A nanobody against YtkK, read one mutation at a time

Let's begin with a glutamate. It sits on a helix of the target, the putative oxidoreductase YtkK, and one whole loop of our binder gathers around it. The helix also offers leucines, an alanine, an arginine and an asparagine; a neighboring helix adds a proline, an isoleucine and a lysine. So the site is a greasy surface with charges at its edges.

Here is the target, which may be one domain of the full protein: MRHALITAGSKGLGRKVTETLLAKGYSVTVNYRQDEEAVSRLKEACPDCLDRLQFVKGDVTKKEDLLRIAEAALNRFGRIDFLINNAGPYIFERKKLADYTDDEWYGMLEGNLSAVFHLFKAVIPIMRKQQFGRIITYGFQGAAHAPGWLHRSAFGAAKVGLASLTKTIAIEEAEFGITANMVCPGDIVGDMKEASIEEARMRIGKEKTPIGRSGTGEDIARIIAFLCEENSDLVTGTVIEATGGLNVINKNQTT

And here is the starting binder, a nanobody: QVQLQESGGGSVQAGGSLTLSCAASGYPDVLAAMGWFRQAPGKENEGVAAISGILKETTYADSVKGRFTISRDNAKDTVYLRMNSLKPEDTAIYYCASLLNRRLRRSNVDYWGQGTQVTVSS

Modelled complex:
Amino acid sequence: MRHALITAGSKGLGRKVTETLLAKGYSVTVNYRQDEEAVSRLKEACPDCLDRLQFVKGDVTKKEDLLRIAEAALNRFGRIDFLINNAGPYIFERKKLADYTDDEWYGMLEGNLSAVFHLFKAVIPIMRKQQFGRIITYGFQGAAHAPGWLHRSAFGAAKVGLASLTKTIAIEEAEFGITANMVCPGDIVGDMKEASIEEARMRIGKEKTPIGRSGTGEDIARIIAFLCEENSDLVTGTVIEATGGLNVINKNQTT
Amino acid sequence: QVQLQESGGGSVQAGGSLTLSCAASGYPDVLAAMGWFRQAPGKENEGVAAISGILKETTYADSVKGRFTISRDNAKDTVYLRMNSLKPEDTAIYYCASLLNRRLRRSNVDYWGQGTQVTVSS
């Protein structure tokens, strides 16, 4: 049975990925930080999944927690086939680099870049032994090309670095049946993070994307599930943007 | 490459105690577990105990539960098997092993030690 480790997988985009992977018959270890209610709701949503589902509390900004999460996943299910690096701390306040504190800078690097490095170090040797692995990282539109992103200095720098790291691991580990790919969600906000595509198509008077509907957590989860398939091995080292054709960074800038 | 060196084997009377040690060098993978397997005369190799590196979670064979204790000193890269209430049936060559995880399966073993003899007389 294939097994997924997903960080921050109890709510939002992460919950939709968790649910999608469970529905395909996989086992899932879900990391969460503190929201016990989200954990309870997910358990209640799939009572028949409990033998294939594990929750592990931990802060992804802490290396010790990351190692405990990875070891708990390995101990529970005996393998780690999919590593879904969904956690991504984010500073919502819009401000220039000059107004960032040192703690904000290091927090973004630690949570969005170093955390993934630590999980790669722990998990890649397991995937090599298995001769199979699927690594998913998350970025933003254009991360593969190092764009400037007004007010998002630390997060942007961390995610551009992560895009490069993802592509590096894809090359280095391909010989062991391991793929690594980045997914870049567009603007998926509020209740749409856990919405279905059907629900998004039924809404009236919503955000205007070129495709005519909002993006959803299901859109992202379907991409991740596809990338995790046995036969998806030719797709590695890629950065997939899912924006509905909308430009989602620097939206308020005139050309 | 990981190298494993066992020590502490020997002969003891039934009901006695021994502690086996296994020193690791070459630094195993970040999540590698460590464990002990044994081969008694005329029997198949069997898992005895394993311990994970980070959480120090343990697995024991049913035949040794309550009598054997596995422990780990990460500062010394050493794993210990304290064997109490020894029985003649515990007579075997004991092998230290580095494992993918703490499940007591031979298919999980990456590296084996050379083995150390434990003999329990009646």
């Amino acid at each position: 049975m294939r097994h997924a480790l997903i960080t921050a997988g109890s709510k939002g985009l992460g919950r939709k990925v968790t649910e999608t992977l469970l529905a395909k018959g996989y086992s899932v270890t879900v990391n969460y930080r503190q929201d016990e209610e989200a954990v309870s709701r997910l358990k209640e949503a799939c009572p028949d999944c409990l033998d294939r589902l594990q929750f592990v509390k931990g802060d992804v900004t802490k290396k010790e927690d990351l190692l405990r999460i990875a070891e708990a996943a390995l101990n529970r299910f005996g393998r780690i086939d999919f590593l879904i690096n969904n956690a991504g701390p984010y500073i919502f306040e819009r401000k220039k680099l000059a107004d960032y504190t040192d703690d904000e800078w290091y927090g973004m690097l630690e949570g969005n870049l170093s955390a993934v490095f630590h999980l790669f170090k722990a998990v890649i040797p397991i995937m090599r032994k298995q001769q199979f692995g699927r690594i998913i990282t998350y970025g933003f539109q254009g991360a593969a090309h190092a764009p400037g992103w007004l007010h998002r200095s630390a997060f942007g720098a961390a995610k551009v670095g992560l895009a490069s790291l993802t592509k590096t691991i894809a090359i280095e580990e391909a010989e062991f049946g391991i793929t690594a790919n980045m997914v870049c969600p567009g603007d998926i906000v509020g209740d749409m993070k856990e919405a279905s595509i059907e629900e998004a198509r039924m809404r009236i008077g919503k955000e205007k994307t070129p495709i005519g509907r909002s993006g959803t957590g299901e859109d992202i989860a379907r991409i991740i599930a596809f990338l995790c398939e046995e036969n998806s091995d030719l797709v590695t080292g890629t950065v997939i943007e899912a924006t509905g054709g909308l430009n989602v960074i620097n939206k308020n800038q005139t050309t | 490459q990981v190298q494993l060196q066992e020590s502490g084997g020997g002969s003891v009377q039934a009901g006695g105690s021994l502690t086996l040690s296994c020193a690791a060098s070459g630094y195993p993978d970040v999540l590698a577990a460590m464990g002990w397997f044994r081969q008694a005369p005329g029997k198949e190799n069997e898992g005895v105990a394993a311990i994970s590196g980070i959480l120090k979670e343990t697995t024991y064979a049913d035949s040794v539960k309550g009598r054997f204790t596995i422990s780990r000193d990460n500062a010394k890269d050493t794993v210990y098997l304290r064997m109490n209430s020894l029985k003649p049936e515990d007579t075997a060559i004991y092998y230290c092993a580095s494992l993918l995880n703490r499940r007591l399966r031979r298919s999980n073993v990456d590296y084996w030690g050379q083995g150390t003899q434990v003999t329990v007389s009646s």

Residues are numbered sequentially along each chain, so binder numbers don't follow an antibody scheme. The glutamate is target Glu71. In the starting model, binder residues Ser52, Gly53, Ile54 and Leu55, all in CDR2, contact it. CDR1 lies over target Leu67, Ala122 and Pro125, while CDR3 reaches target Asn75, Gly78 and Lys129. Everything here, structures and binding changes alike, is computed by a model that scores predicted interfaces; nothing has been measured. Each variant is compared with the baseline, meaning the best design so far.

1. The first variant carries Glu57Ile. Glu57 is in CDR2, where its side chain hydrogen-bonds to target Asn75. The complex formed by the target and the binder bearing Glu57Ile is likely much looser than with the baseline, so the starting design stays. The model settles on no reliable placement for this variant, so we can't read new contacts. One plausible reason is that isoleucine's nonpolar side chain cannot replace the hydrogen bond to Asn75.

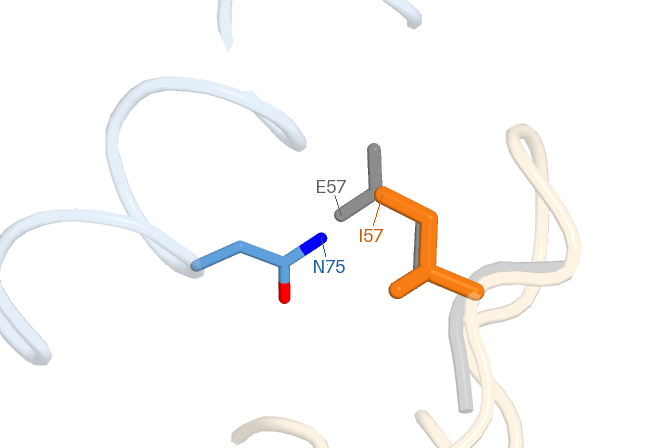
Close-up of Glu57Ile beside target Asn75, with the old side chain in gray, the new one in orange and the target residue in blue. Only one of the repeated predictions is pictured each time, with dashes for its possible hydrogen bonds; the text goes by what most predictions agree on, which may be fewer bonds.

2. Next is Ile54Leu, also in CDR2. Ile54 packs against target Leu67, Arg68 and Glu71, and its backbone hydrogen-bonds to Glu71. The computed effect of Ile54Leu on binding is strongly unfavorable, and the baseline is unchanged. Again the predicted pose is too uncertain to interpret. Leucine is as greasy as isoleucine and the same size, so the difference may lie in side-chain shape.

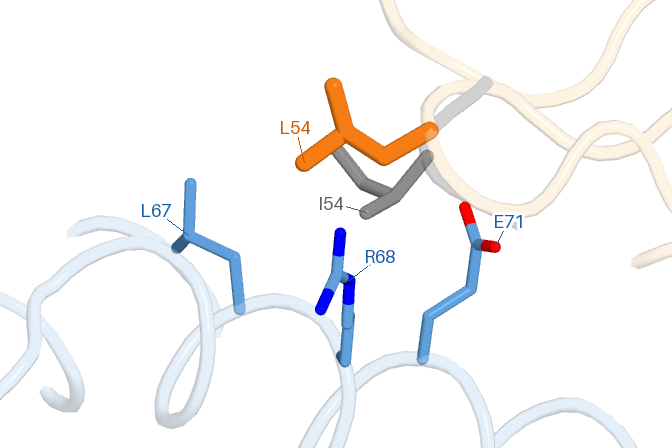
Close-up of Ile54Leu, laid onto the earlier design's pose, with target Leu67, Arg68 and Glu71.

3. Now we move to CDR3 with Arg102Leu. Arg102 rests against target Asn75. In silico, the Arg102Leu variant's affinity improves greatly over the baseline, and leucine is carried forward. Leu102 still packs on Asn75. Around it, Ser52 gains a hydrogen bond to Asn75 and Glu57 now packs there, while Arg103 loses its hydrogen bond to the backbone of target Arg76. Removing a charge from a packed position may help, but these contacts alone don't account for so large a gain.

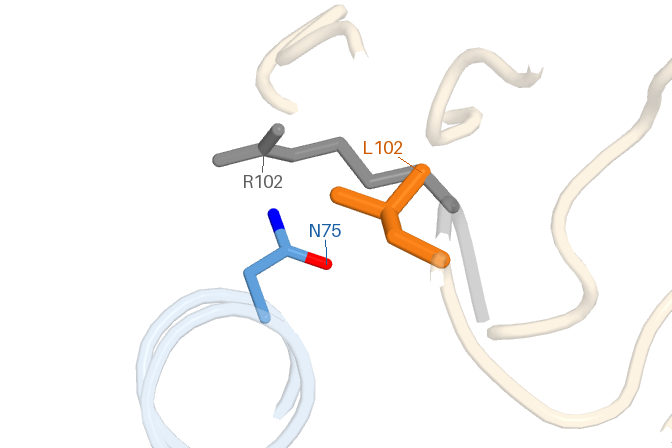
Close-up of Arg102Leu with target Asn75.

4. With Leu102 in place, the next variant is Asp110Phe, near the end of CDR3. Asp110 forms a salt bridge with target Lys129. Introduced into this binder, Asp110Phe is predicted to be an improvement for binding, and it joins the baseline. Phe110 packs on Lys129, and Asp29 in CDR1 now makes a salt bridge with that same lysine. Perhaps the large aromatic ring covers the lysine's carbon chain while the charge is still answered from CDR1.

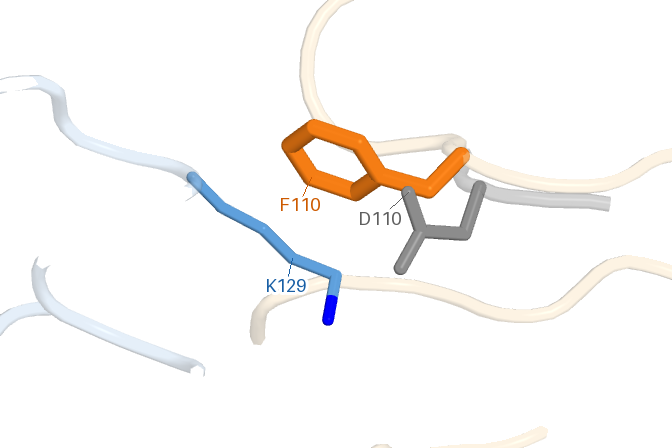
Close-up of Asp110Phe with target Lys129.

5. That brings us to Asp29 itself, and the mutation Asp29Ser. In the current baseline, Asp29 holds the salt bridge with target Lys129. The likely effect of Asp29Ser is that binding gets much weaker, so aspartate remains. The model offers no dependable pose for the serine. The simplest inference is that uncharged serine can't replace the salt bridge in this version of the binder.

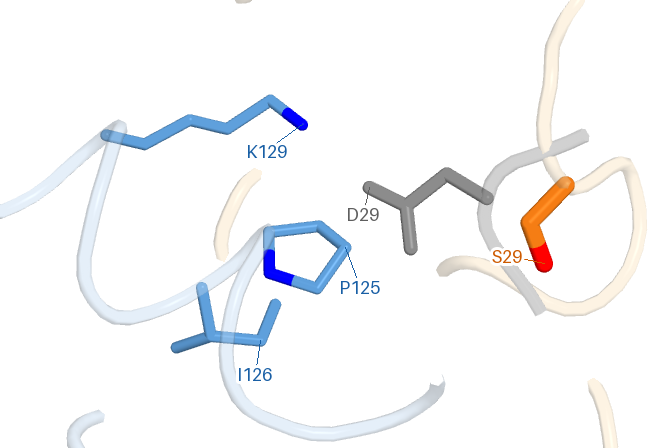
Close-up of Asp29Ser, laid onto the earlier design's pose, with target Pro125, Ile126 and Lys129.

6. Back to CDR2 for Glu57Arg. Glu57 now packs against target Asn75. The complex formed by the target and the binder bearing Glu57Arg is likely looser than with the baseline, and glutamate stays. Arg57 makes only slight contact with Asn75, and neighboring Ser52 loses its hydrogen bond there. The longer, oppositely charged side chain may simply sit less well in this spot.

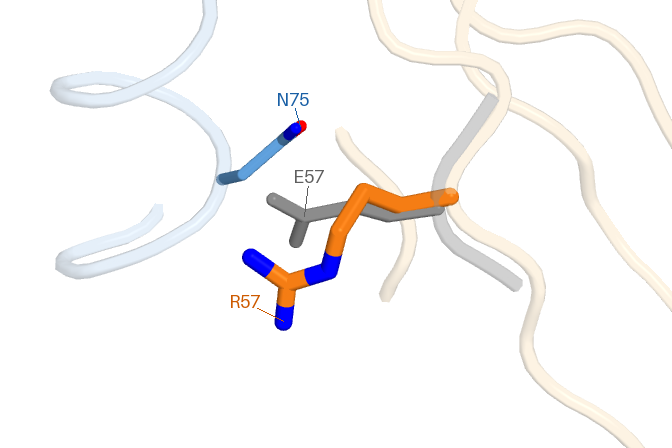
Close-up of Glu57Arg with target Asn75.

7. The next variant has Val30Ile, in CDR1. Val30 packs on target Leu67 and Ala122. The computed effect of Val30Ile on binding is null, and valine is kept. Ile30 still packs on Leu67 but exchanges Ala122 for target Lys121. Both side chains are greasy and similar in size, which fits the lack of a clear difference.

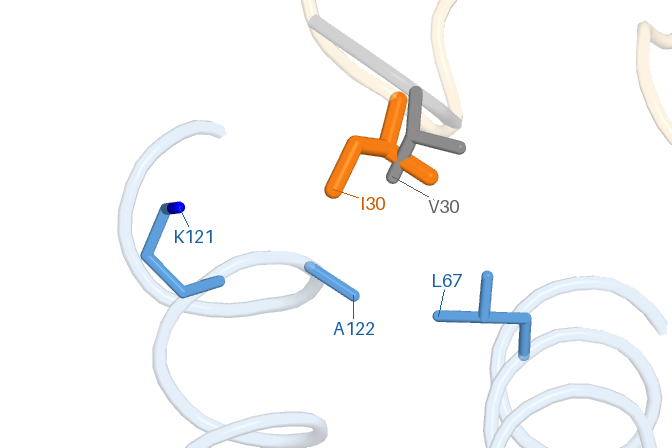
Close-up of Val30Ile with target Leu67, Lys121 and Ala122.

8. Here two mutations come together: Val30Gly + Arg103Tyr. Val30 packs on target Leu67 and Ala122; Arg103, in CDR3, only grazes the stretch from Asn75 to Gly78. In silico, the double variant's affinity declines sharply relative to the baseline, so neither mutation is kept. Gly30 makes no steady contact, while Tyr103 packs on Gly78. Val109 gains a backbone hydrogen bond to Lys129, but Asp29 loses its salt bridge, Leu31 leaves target Ile126 and Asn101 leaves target Leu74. Glycine has no side chain to fill valine's place, which may contribute, but the pair can't be separated.

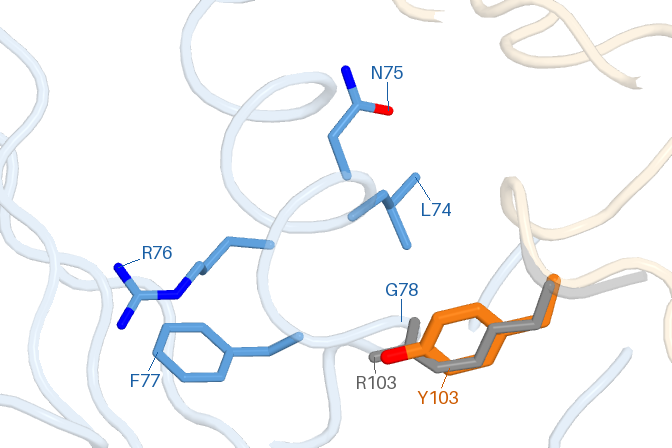
Close-up of Arg103Tyr with target Leu74, Asn75, Arg76, Phe77 and Gly78.

9. Position 29 returns with Asp29Leu. The aspartate still pairs with target Lys129 in the baseline. Introduced into this binder, Asp29Leu is predicted to be a major setback for binding, and it is set aside. Leu29 finds no lasting contact. Leu31 shifts from Ile126 to Leu67, Ile54 no longer packs on Glu71 and Leu100 no longer packs on Lys129, although Val109 gains a backbone hydrogen bond to that lysine. As with serine here, losing the negative charge is a likely part of the problem.

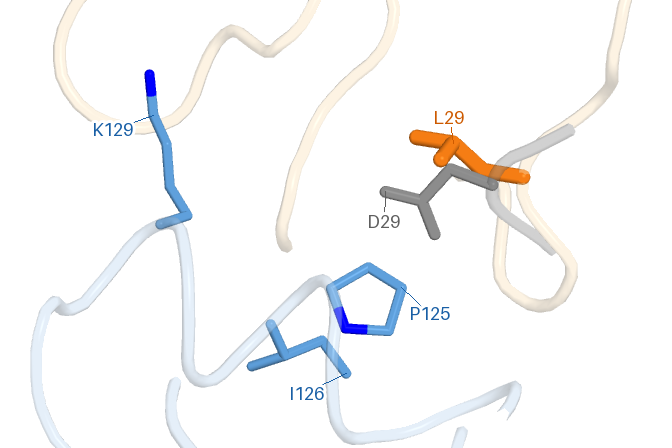
Close-up of Asp29Leu with target Pro125, Ile126 and Lys129.

10. Now Phe110Glu, which puts an acid back at position 110. Phe110 packs on target Lys129. The likely effect of Phe110Glu is that binding gets weaker, and phenylalanine stays. Glu110 packs on Lys129 and also forms a salt bridge with it, yet Leu100 loses its packing on Ile126. The extra charge pairing apparently doesn't repay the loss of the aromatic surface.

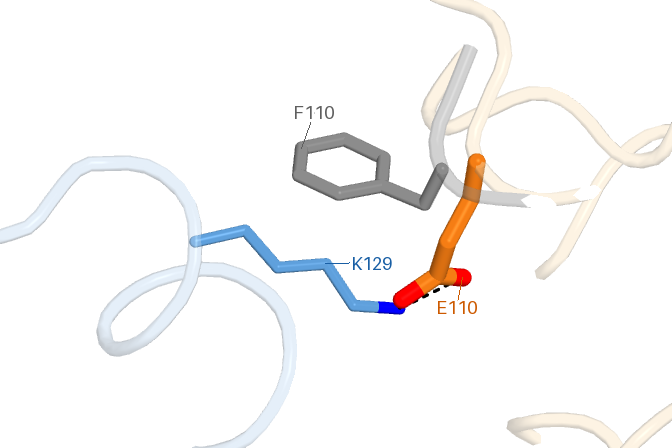
Close-up of Phe110Glu with target Lys129.

11. The next variant is Ser52His, in CDR2. Ser52 hydrogen-bonds to both target Glu71 and Asn75, and packs on Glu71. The complex formed by the target and the binder bearing Ser52His is likely much looser than with the baseline, so serine remains. No trustworthy pose emerges for His52. Histidine is much bulkier than serine, and this crowded spot may not accommodate it.

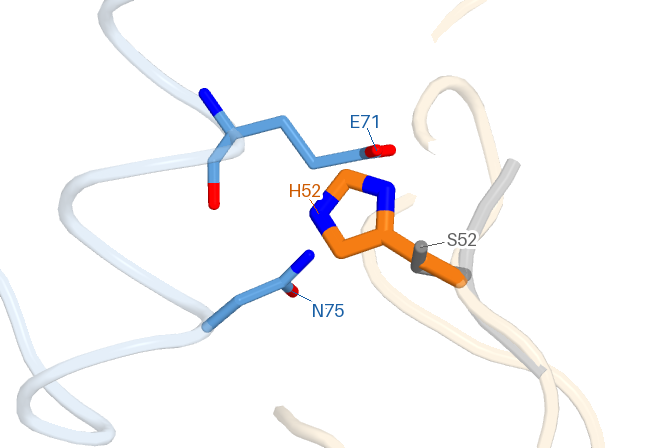
Close-up of Ser52His, laid onto the earlier design's pose, with target Glu71 and Asn75.

12. Another pair follows: Gly53Ser + Leu100Met. Gly53 makes a backbone hydrogen bond to target Glu71, and Leu100 packs on target Ile126 and Lys129. The computed effect of the pair on binding is favorable, and both mutations enter the baseline. Ser53 keeps the backbone hydrogen bond; Met100 keeps both old contacts and adds Gln130. Phe110 now reaches Pro125, Val109 gains a backbone hydrogen bond to Lys129 and Leu31 trades Ile126 for Leu67. Against that, Asp29 loses its salt bridge and Leu55 its packing on Glu71. Methionine's longer side chain may explain the added reach, but the credit can't be divided.

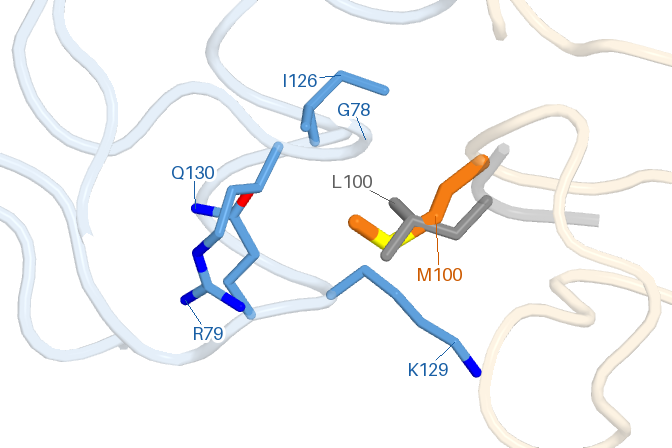
Close-up of Leu100Met with target Gly78, Arg79, Ile126, Lys129 and Gln130.

13. In this changed setting, Asp29Ser comes up again. Asp29 no longer pairs with Lys129; it only brushes target Pro125. In silico, the Asp29Ser variant's affinity improves over the baseline, and this time serine is carried forward. Its side chain hydrogen-bonds to the backbone of target Ala122, and it packs on Pro125. Leu55 regains Glu71 and Asn101 regains Leu74, while Leu31 gives up Leu67. With no salt bridge left to lose, a small polar residue may suit the spot better than an unpaired charge.

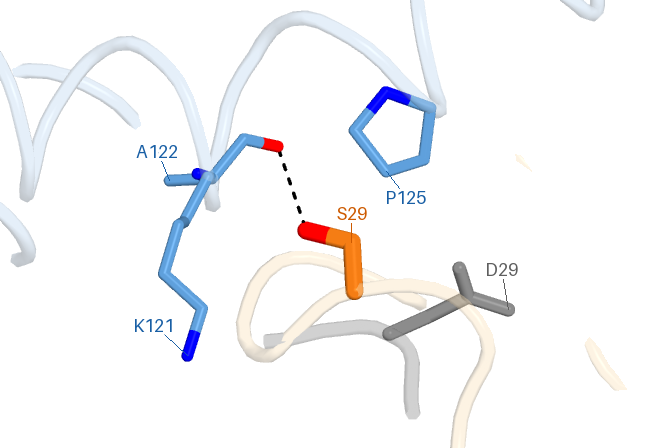
Close-up of Asp29Ser with target Lys121, Ala122 and Pro125.

14. Two mutations again: Leu55Phe + Arg103Gly. Leu55 packs on target Arg68, Glu71 and Ala72, with a backbone hydrogen bond to Glu71. Arg103's side chain hydrogen-bonds to the backbone of target Phe77. Introduced together, they are predicted to be a setback for binding, and neither is kept. Phe55 preserves all of Leu55's contacts, but Gly103 has no steady one. Ser52 loses its hydrogen bond to Asn75, Leu102 its packing there and Asn101 its packing on Leu74. Glycine cannot make the arginine's side-chain hydrogen bond, a likely but unproven share of the loss.

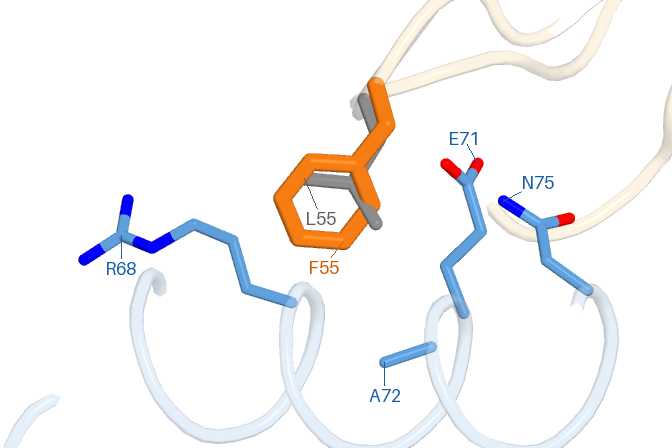
Close-up of Leu55Phe with target Arg68, Glu71, Ala72 and Asn75.

15. Leu55Ile changes position 55 alone. The starting contacts are the same: Arg68, Glu71 and Ala72, plus the backbone hydrogen bond to Glu71. The likely effect of Leu55Ile is that binding gets neither stronger nor weaker, so leucine stays. Ile55 reproduces every contact, and Glu57 gains a hydrogen bond to Asn75 that brings no evident predicted benefit. Two greasy side chains of equal size seem interchangeable here.

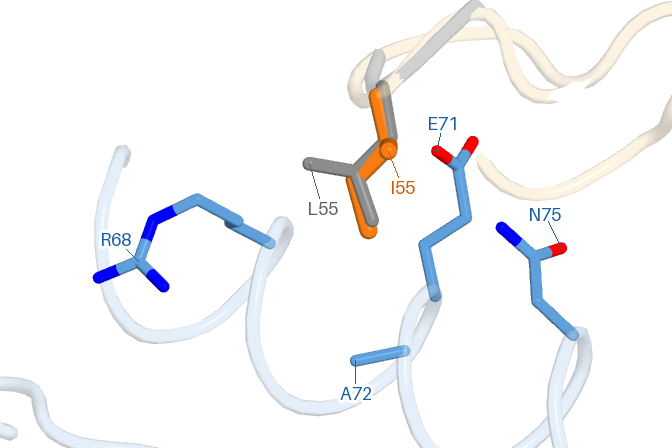
Close-up of Leu55Ile with target Arg68, Glu71, Ala72 and Asn75.

16. Then comes Ile54Tyr. Ile54 packs on target Leu67, Arg68 and Glu71, and its backbone hydrogen-bonds to Glu71. The complex formed by the target and the binder bearing Ile54Tyr is likely looser than with the baseline, and isoleucine stays. Tyr54 keeps the backbone hydrogen bond and the packing on Leu67 and Glu71, but loses Arg68. The larger, more polar ring may fit this patch less well.

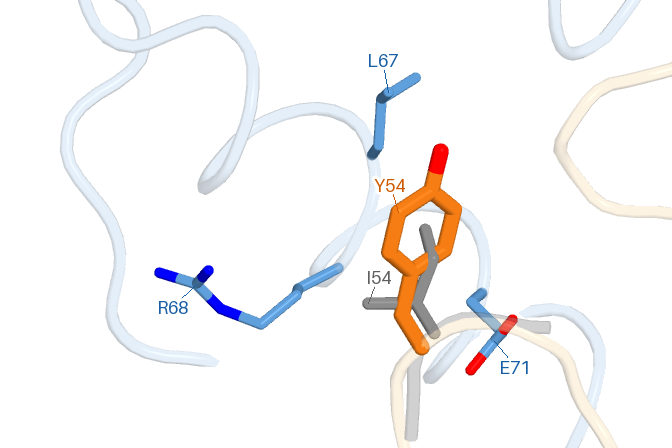
Close-up of Ile54Tyr with target Leu67, Arg68 and Glu71.

The best design overall is therefore the one reached with the second Asp29Ser variant. It differs from the start by Asp29Ser + Gly53Ser + Leu100Met + Arg102Leu + Asp110Phe, and its predicted binding is far stronger than the starting design's: QVQLQESGGGSVQAGGSLTLSCAASGYPSVLAAMGWFRQAPGKENEGVAAISSILKETTYADSVKGRFTISRDNAKDTVYLRMNSLKPEDTAIYYCASLMNLRLRRSNVFYWGQGTQVTVSS

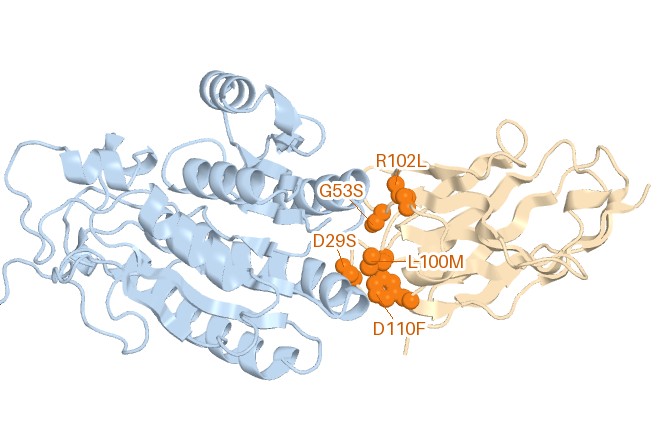
The whole final complex, with the target in pale blue, the binder in pale orange and the side chains that differ from the start as orange spheres.

So what does this target want from a binder? Around Glu71, the predictions favor a compact CDR2: serine at 52, isoleucine at 54, and leucine or isoleucine at 55. Histidine at 52 and leucine or tyrosine at 54 are best avoided; phenylalanine at 55 remains unresolved, because it was tested only alongside the loss of Arg103. Near Asn75, they favor glutamate at 57 over isoleucine or arginine, and leucine at 102 over arginine.

Around Lys129, an aromatic at 110 is favored over either acid, even when the acid forms a salt bridge. Methionine at 100 reaches Ile126, Lys129 and Gln130, but its benefit is tied to serine at 53. In CDR1, a modest greasy residue at 30 suits Leu67, with valine and isoleucine equivalent; glycine there is suspect, though tested only with a second change. Position 29 teaches the broadest lesson: aspartate is favored while it pairs with Lys129, and serine once that pairing is gone. A mutation's predicted value depends on the binder around it, so a rejected one can merit another look when its neighbors change.